User: Which surface of bacterial acyl carrier protein does this antibody Fv cover?

Target: MNNRMKYNKVFTTLFNINDSQLNEDFTFNNVENWDSIVHLSLITELEYTFNIMFETEDILSFGSYENGMRILEKYEISFNDV

Starting Fv: VH: EVQLQQSGPELVKPGASVKMSCKASGYIFFLYRMHWVKQKPGQGLEWIGYILVFYGDIKYNEKFKGKATLTSDKSSSTAYMELSSLTSEDSAVYYCARLELPHYWGQGTLVTVSA VL: DIVMTQSPATLSVTPGDRVSLSCRASQSIDDFLHWYRQKSHESPRLLIKYASSSVSGIPSRFSGSGSGSDFTLSINSVEPEDVGVYYCQNDLTDAITFGSGTKLEIK

The predicted pose of the binder on its target:
Amino acid sequence: MNNRMKYNKVFTTLFNINDSQLNEDFTFNNVENWDSIVHLSLITELEYTFNIMFETEDILSFGSYENGMRILEKYEISFNDV
Amino acid sequence: EVQLQQSGPELVKPGASVKMSCKASGYIFFLYRMHWVKQKPGQGLEWIGYILVFYGDIKYNEKFKGKATLTSDKSSSTAYMELSSLTSEDSAVYYCARLELPHYWGQGTLVTVSA
Amino acid sequence: DIVMTQSPATLSVTPGDRVSLSCRASQSIDDFLHWYRQKSHESPRLLIKYASSSVSGIPSRFSGSGSGSDFTLSINSVEPEDVGVYYCQNDLTDAITFGSGTKLEIK
Repeated sequence: MNNRMKYNKVFTTLFNINDSQLNEDFTFNNVENWDSIVHLSLITELEYTFNIMFETEDILSFGSYENGMRILEKYEISFNDV
Repeated sequence: EVQLQQSGPELVKPGASVKMSCKASGYIFFLYRMHWVKQKPGQGLEWIGYILVFYGDIKYNEKFKGKATLTSDKSSSTAYMELSSLTSEDSAVYYCARLELPHYWGQGTLVTVSA
Repeated sequence: DIVMTQSPATLSVTPGDRVSLSCRASQSIDDFLHWYRQKSHESPRLLIKYASSSVSGIPSRFSGSGSGSDFTLSINSVEPEDVGVYYCQNDLTDAITFGSGTKLEIK
């Protein structure tokens, strides 16, 4: 099971992009169409993908593609696989 | 609650066209792909294509290019599919579906092409 | 195009039986495989996502396994309401493909 691939799929489908755009620079501040509406959709899709419910603090502090993985580790979702 | 409400059944003659609708409620319609799927009586599911309003992206299964045309009306949260040059092979139930998680399906629209 | 092959085409069982339905992809699709059940005159309903992940509201008797190109849906104790056609679906890319289906019947 590859959690990174499922995580990436949520981003690529929601933002209509490919994997090559997913890196440390993919952040709320840098991505033009990442607004509050898209953010809530992202959170909802991640919750369904991983069968979790984010706490409010984690929704608000999500911030980026890279930080989102760090937050998900709090919910026992490991990204050590390739 | 999320609903995909499809238009009612159609009885049409060969050579004609038919346009069916799928009205979405309970989620942000234009952010998600709306897929269309064909199912002939007693047969499996065949993907037709999708429309994604937010990015202006439309994709068709090659088998349905020239047969199906996908459009939408953002203000009414409604997707449309038009089938042209109908033959008996077009007689089927046609579903609209959201296939990003969570998945949602419409109830289907029956199209019967009869001479 | 990725071809999804399901077997058997029809499966006749007795309530309480443990059953397994097979789905094979023509190339690796990693975990991007979903299972549906379609009851007569109804829309398909998602049972299992990403090959083996549970879906809220689906009975625990349904489970999925496999990765890459070979996938299995298991029902550990078939109930009468499980009658229907089961489809696997691939969404590795934006182009969706479905398997041919396995019809589950009660003897």

Expert: It covers a mostly helical surface, including target residues from M5 to N16 and from N33 to N51. Every structure and binding outcome here is a computational prediction, not a measurement. Numbering is sequential along each chain; binder residues carry VH or VL, and unprefixed residues are the target's.

User: The first trial is S to H at VL position 52, in CDR-L2, where serine makes no stable target contact. Is it expected to enhance or reduce affinity?

Expert: It is expected to do neither. Histidine also finds no lasting partner, and the starting design remains the running best.

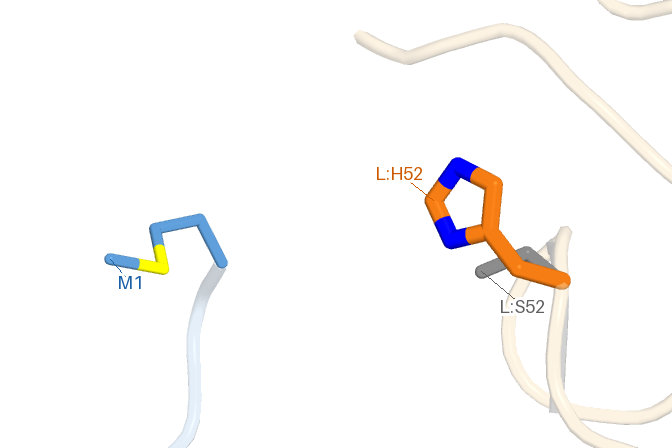
S to H at VL position 52 near M1, with the old side chain gray, the new orange and target residues blue. The close-ups each come from a single predicted structure, whose polar contacts are dashed; only those that persist from model to model count as bonds in the text.

User: VL L92 in CDR-L3 grazes K9. Is binding preserved, improved or reduced following L to Y at position 92?

Expert: Predicted binding is preserved. The larger ring only brushes M5 and K9.

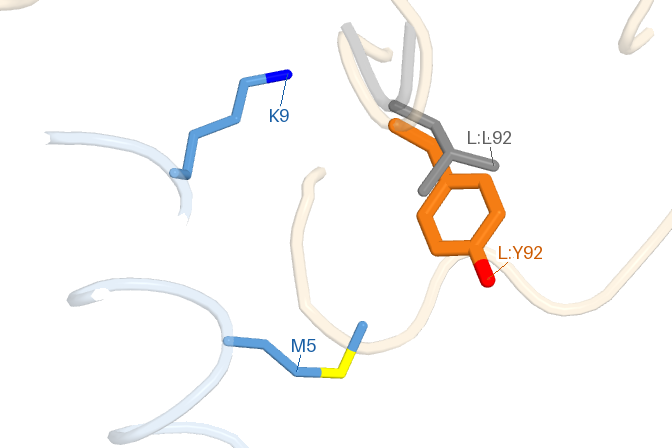
L to Y at VL position 92, with M5 and K9.

User: VH L31 in CDR-H1 rests on V38, and VH L52 in CDR-H2 on N16. True or false: L to M at position 31 plus L to S at position 52 changes binding very little.

Expert: True, as modelled. Methionine reaches L14, I37 and V38, while serine leaves N16. VH D57 gains a hydrogen bond to N16, but VH Y32 and VH R33 lose contacts, so gains and losses may cancel.

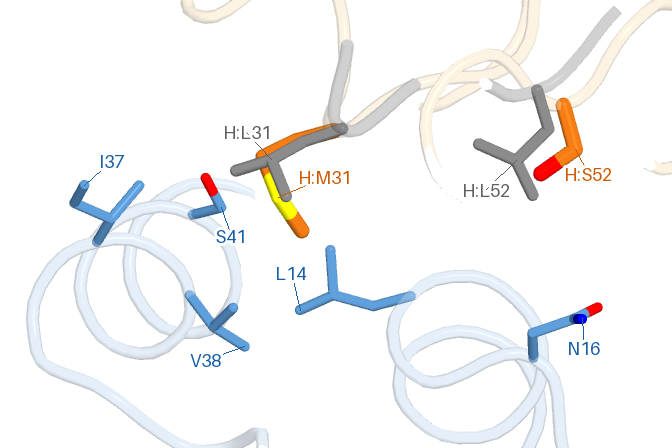
L to M at VH position 31 and L to S at VH position 52, with L14, N16, I37 and V38.

User: VH L101 in CDR-H3 lies against Y48. How does L to V at position 101 compare with the running best?

Expert: It matches it closely in predicted affinity. Valine still meets Y48, so a shorter hydrophobic side chain apparently suffices.

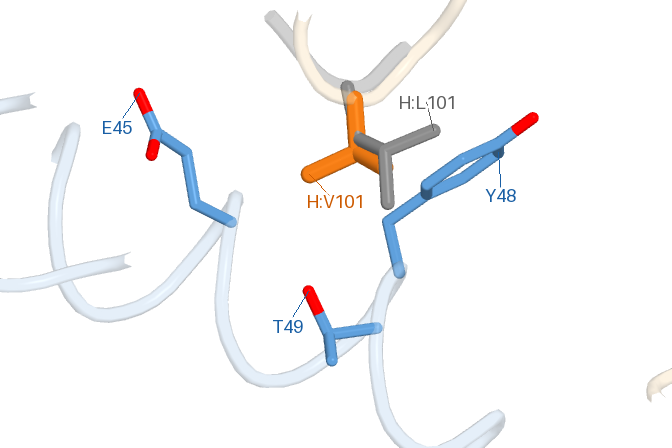
L to V at VH position 101, with E45, Y48 and T49.

User: VL Y50 in CDR-L2 presses against K6 and T49. Does Y to G at position 50 undermine what the running best does well?

Expert: Yes, predicted binding weakens. Glycine holds neither residue, and losing the ring's broad surface probably outweighs the contacts that CDR-H3 gains with E45 and T13.

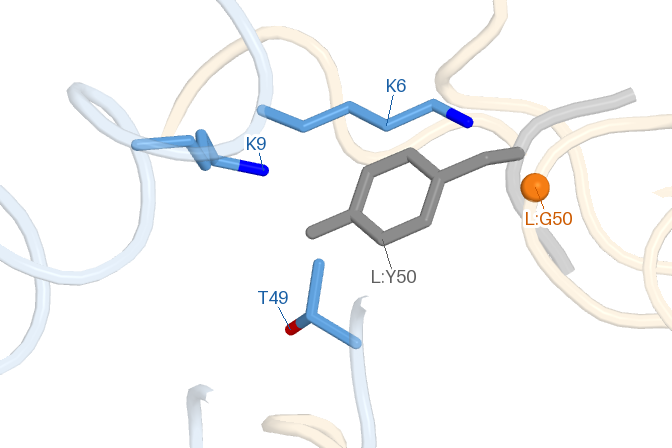
Y to G at VL position 50, with K6, K9 and T49.

User: VL S52 has no regular target partner. Is S to T at position 52 expected to enhance or reduce affinity?

Expert: Neither is expected. Threonine's extra methyl group brings no stable contact.

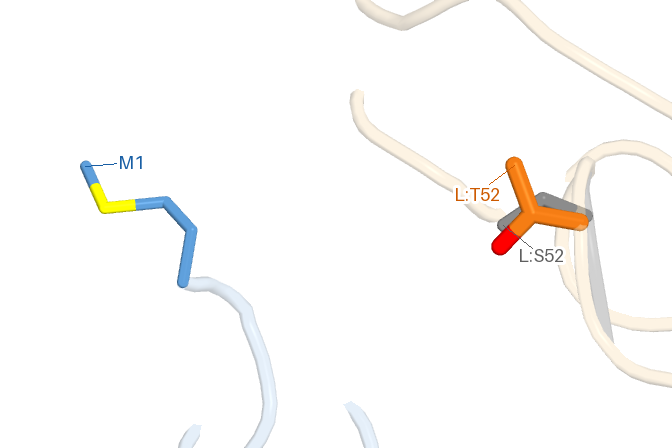
S to T at VL position 52, with M1.

User: VL D31 in CDR-L1 skims M1 and N2. Is binding preserved, improved or reduced following D to E at position 31?

Expert: Predicted binding improves, making this the running best. Glutamate lies against N2 and hydrogen-bonds to it, probably because the extra methylene extends its reach. A salt bridge from VH R98 to E45 and new VH packing at V38 and T13 may contribute.

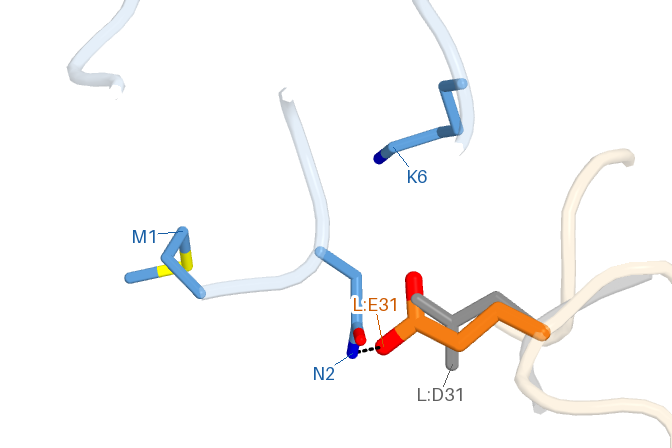
D to E at VL position 31, with M1, N2 and K6.

User: VL Y50 contacts K6 and T49, while the backbone of VL D91 in CDR-L3 hydrogen-bonds to K9. True or false: Y to I at position 50 plus D to A at position 91 changes binding very little.

Expert: False; predicted binding deteriorates sharply. The variant cannot be placed reliably on the target, so its contacts are unknown. Losing the tyrosine plausibly hurts again, but this trial cannot separate the substitutions.

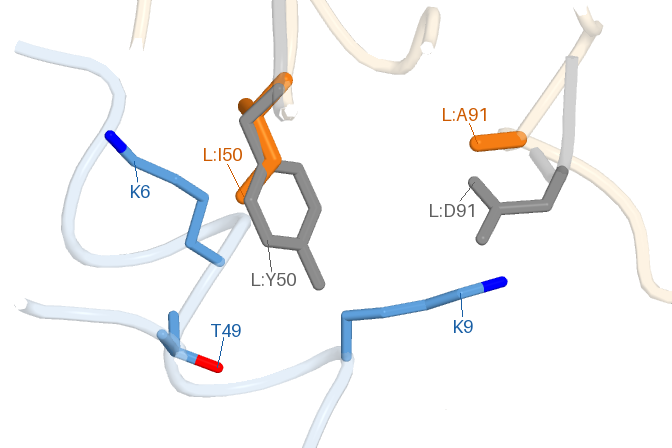
Y to I at VL position 50 and D to A at VL position 91, overlaid on the earlier design's pose, with K6, K9 and T49.

User: How does S to D at VL position 52, where serine stays largely clear of the target, compare with the running best?

Expert: Computed affinity is about level. Aspartate merely grazes M1, and the salt bridge from VH R98 to E45 disappears without evident cost.

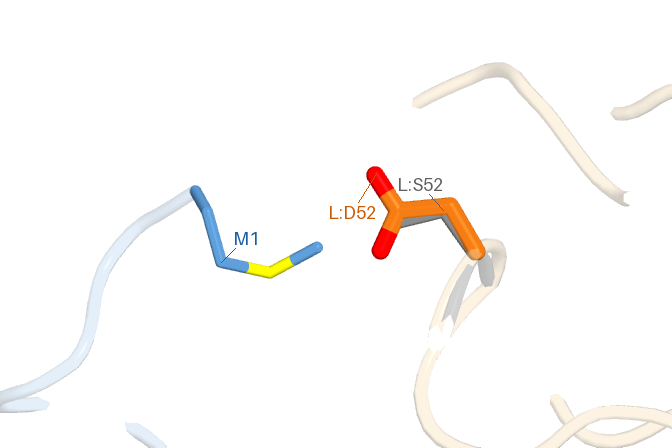
S to D at VL position 52, with M1.

User: VH I28 in CDR-H1 brushes I37 and S41. VH Y55 in CDR-H2 hydrogen-bonds to the L14 and F15 backbone and lies against F15 and N16. Does I to F at position 28 plus Y to V at position 55 undermine the running best?

Expert: Yes, modelled binding is weaker. Phenylalanine settles on I37, but valine keeps only the N16 contact. Losing tyrosine's reach and hydroxyl is the likely cause, though neither substitution is tested alone.

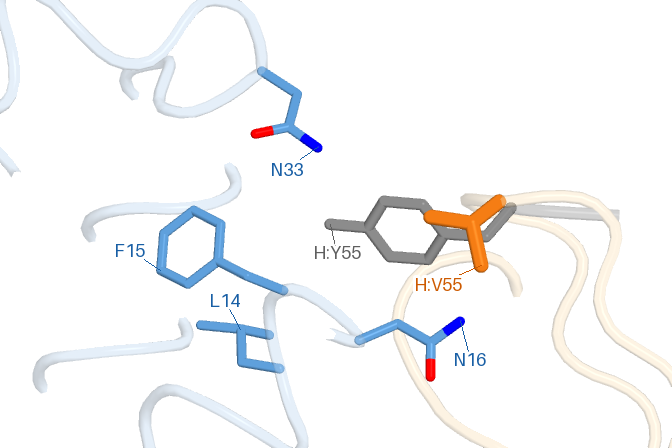
Y to V at VH position 55, with L14, F15, N16 and N33.

User: VL T93 in CDR-L3 just reaches K9. Is T to D at position 93 expected to enhance or reduce affinity?

Expert: It is expected to do neither. Despite its complementary charge, aspartate only skims K9.

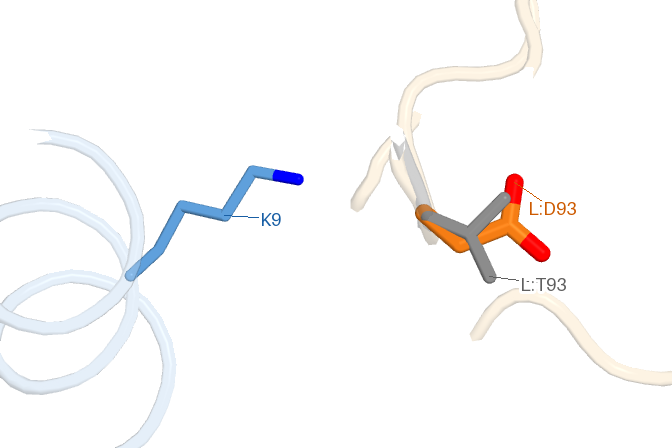
T to D at VL position 93, with K9.

User: VH P102 in CDR-H3 sits against Y48. Is binding preserved, improved or reduced following P to S at position 102?

Expert: Predicted binding improves greatly, and this becomes the running best. Serine retains the Y48 contact and hydrogen-bonds to E45 through both backbone and side chain. Proline has neither an amide hydrogen nor a hydroxyl to offer that carboxylate, which probably explains the gain, although other VH contacts also shift.

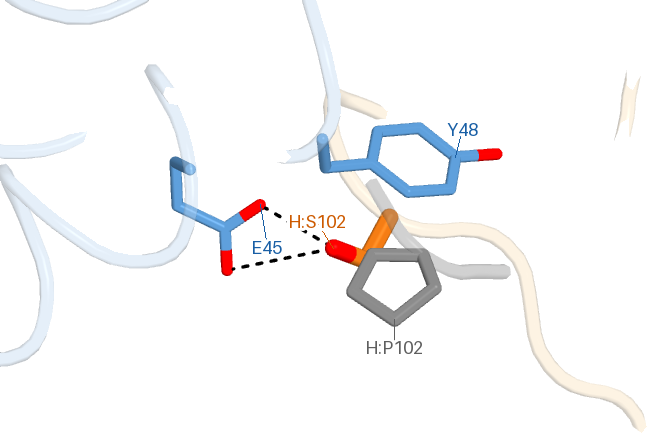
P to S at VH position 102, with E45 and Y48.

User: VH R98 in CDR-H3 forms a salt bridge with E45. True or false: R to N at position 98 changes binding very little.

Expert: False; computed binding falls steeply. The short, neutral asparagine loses E45, and the backbone hydrogen bond from VH S102 goes too. Since the bridge vanishes harmlessly in an earlier trial, arginine may matter for supporting this wider network.

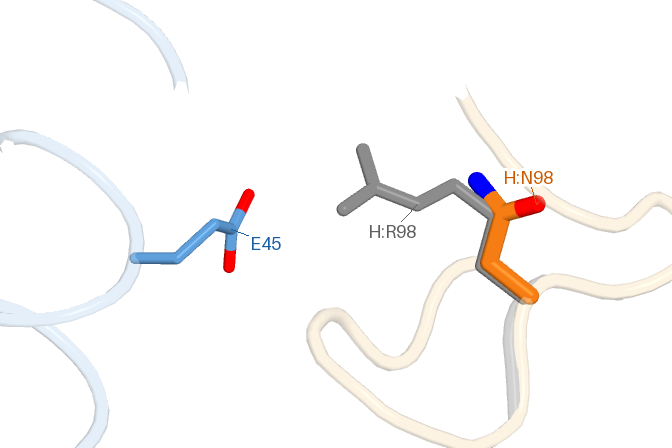
R to N at VH position 98, with E45.

User: In CDR-H3, VH E100 lightly touches K9 and T13, and VH H103 hydrogen-bonds to Y48. How does E to G at position 100 plus H to P at position 103 compare with the running best?

Expert: It outperforms it in predicted affinity, and both substitutions carry forward. Glycine still grazes K9 and T13, while proline rests against Y48. VL D91 gains a salt bridge with K9, and VH R33 regains a hydrogen bond to the T13 backbone. Removing glutamate may free K9 for its new partner, but neither substitution can be credited alone.

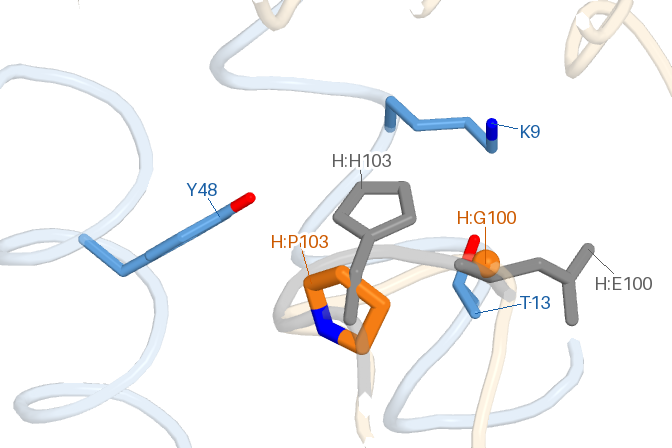
E to G at VH position 100 and H to P at VH position 103, with K9, T13 and Y48.

User: VH D57 in CDR-H2 brushes N16, and VL S53 in CDR-L2 brushes K6. Does D to T at position 57 plus S to D at position 53 undermine the running best?

Expert: No, it keeps pace in the predictions without replacing it. Threonine remains marginal at N16, and aspartate forms a salt bridge with K6. VL Y50 loses its T49 contact, perhaps offsetting that gain.

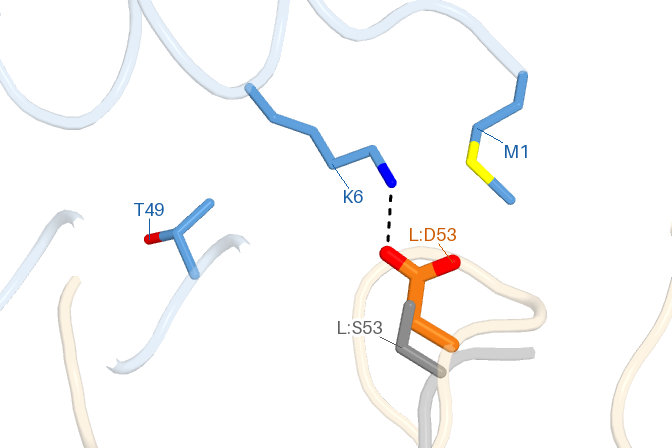
S to D at VL position 53, with M1, K6 and T49.

User: VH L31 leans on V38. Is L to I at position 31 expected to enhance or reduce affinity?

Expert: Neither is expected. Isoleucine keeps V38 and adds L14, suggesting that this hydrophobic patch accepts either shape.

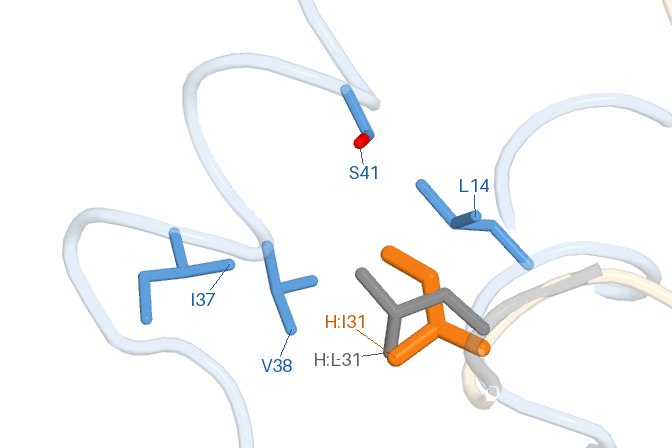
L to I at VH position 31, with L14, I37 and V38.

User: VH I28 now rests on I37, while VL S52 still lacks a partner. Is binding preserved, improved or reduced following I to T at VH position 28 plus S to D at VL position 52?

Expert: Predicted binding is preserved, and the running best stands. Threonine maintains the I37 contact and aspartate just reaches M1, leaving the interface much the same.

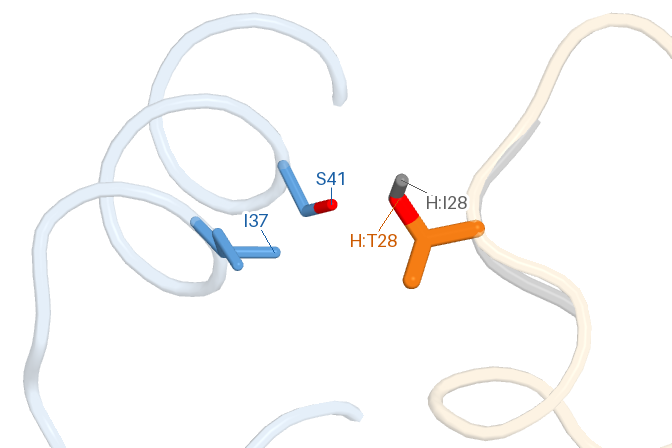
I to T at VH position 28, with I37 and S41.

User: Which design is best overall?

Expert: It combines D to E at VL position 31 with, in VH, E to G at position 100, P to S at position 102 and H to P at position 103. It is predicted to bind far better than the start, with a confidently modelled interface.

Final Fv: VH: EVQLQQSGPELVKPGASVKMSCKASGYIFFLYRMHWVKQKPGQGLEWIGYILVFYGDIKYNEKFKGKATLTSDKSSSTAYMELSSLTSEDSAVYYCARLGLSPYWGQGTLVTVSA VL: DIVMTQSPATLSVTPGDRVSLSCRASQSIDEFLHWYRQKSHESPRLLIKYASSSVSGIPSRFSGSGSGSDFTLSINSVEPEDVGVYYCQNDLTDAITFGSGTKLEIK

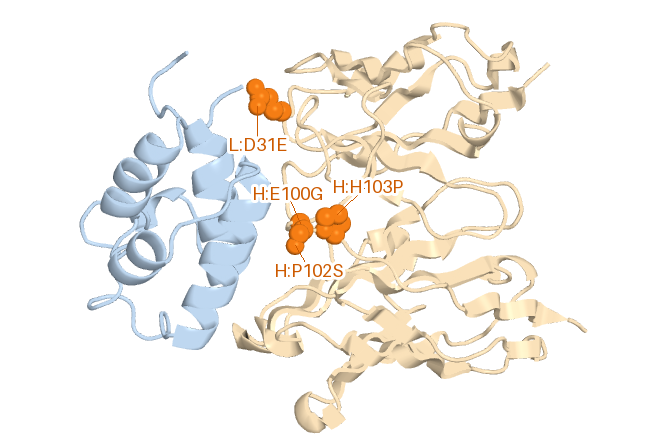
The final complex, with the target pale blue, the binder pale orange and side chains that differ from the start as orange spheres.

User: What does this target want from a binder?

Expert: The predictions favor a positive charge and hydrogen-bond donors around E45, supplied by VH R98 and VH S102. They also favor the pairing of VH G100 with VH P103, whose ring meets Y48. Acidic side chains suit the target's N-terminal stretch, with the longer VL E31 reaching M1 or N2 and VL D91 pairing with K9. Tyrosines fit at VL position 50, against K6 and T49, and probably at VH position 55, along the L14 and F15 backbone.

The predictions argue against shrinking those tyrosines, replacing VH R98 with a short neutral residue, or keeping proline at VH position 102. The substitutions tried at VL positions 52, 92 and 93, and extra hydrophobic contact at VH position 31, bring little expected gain.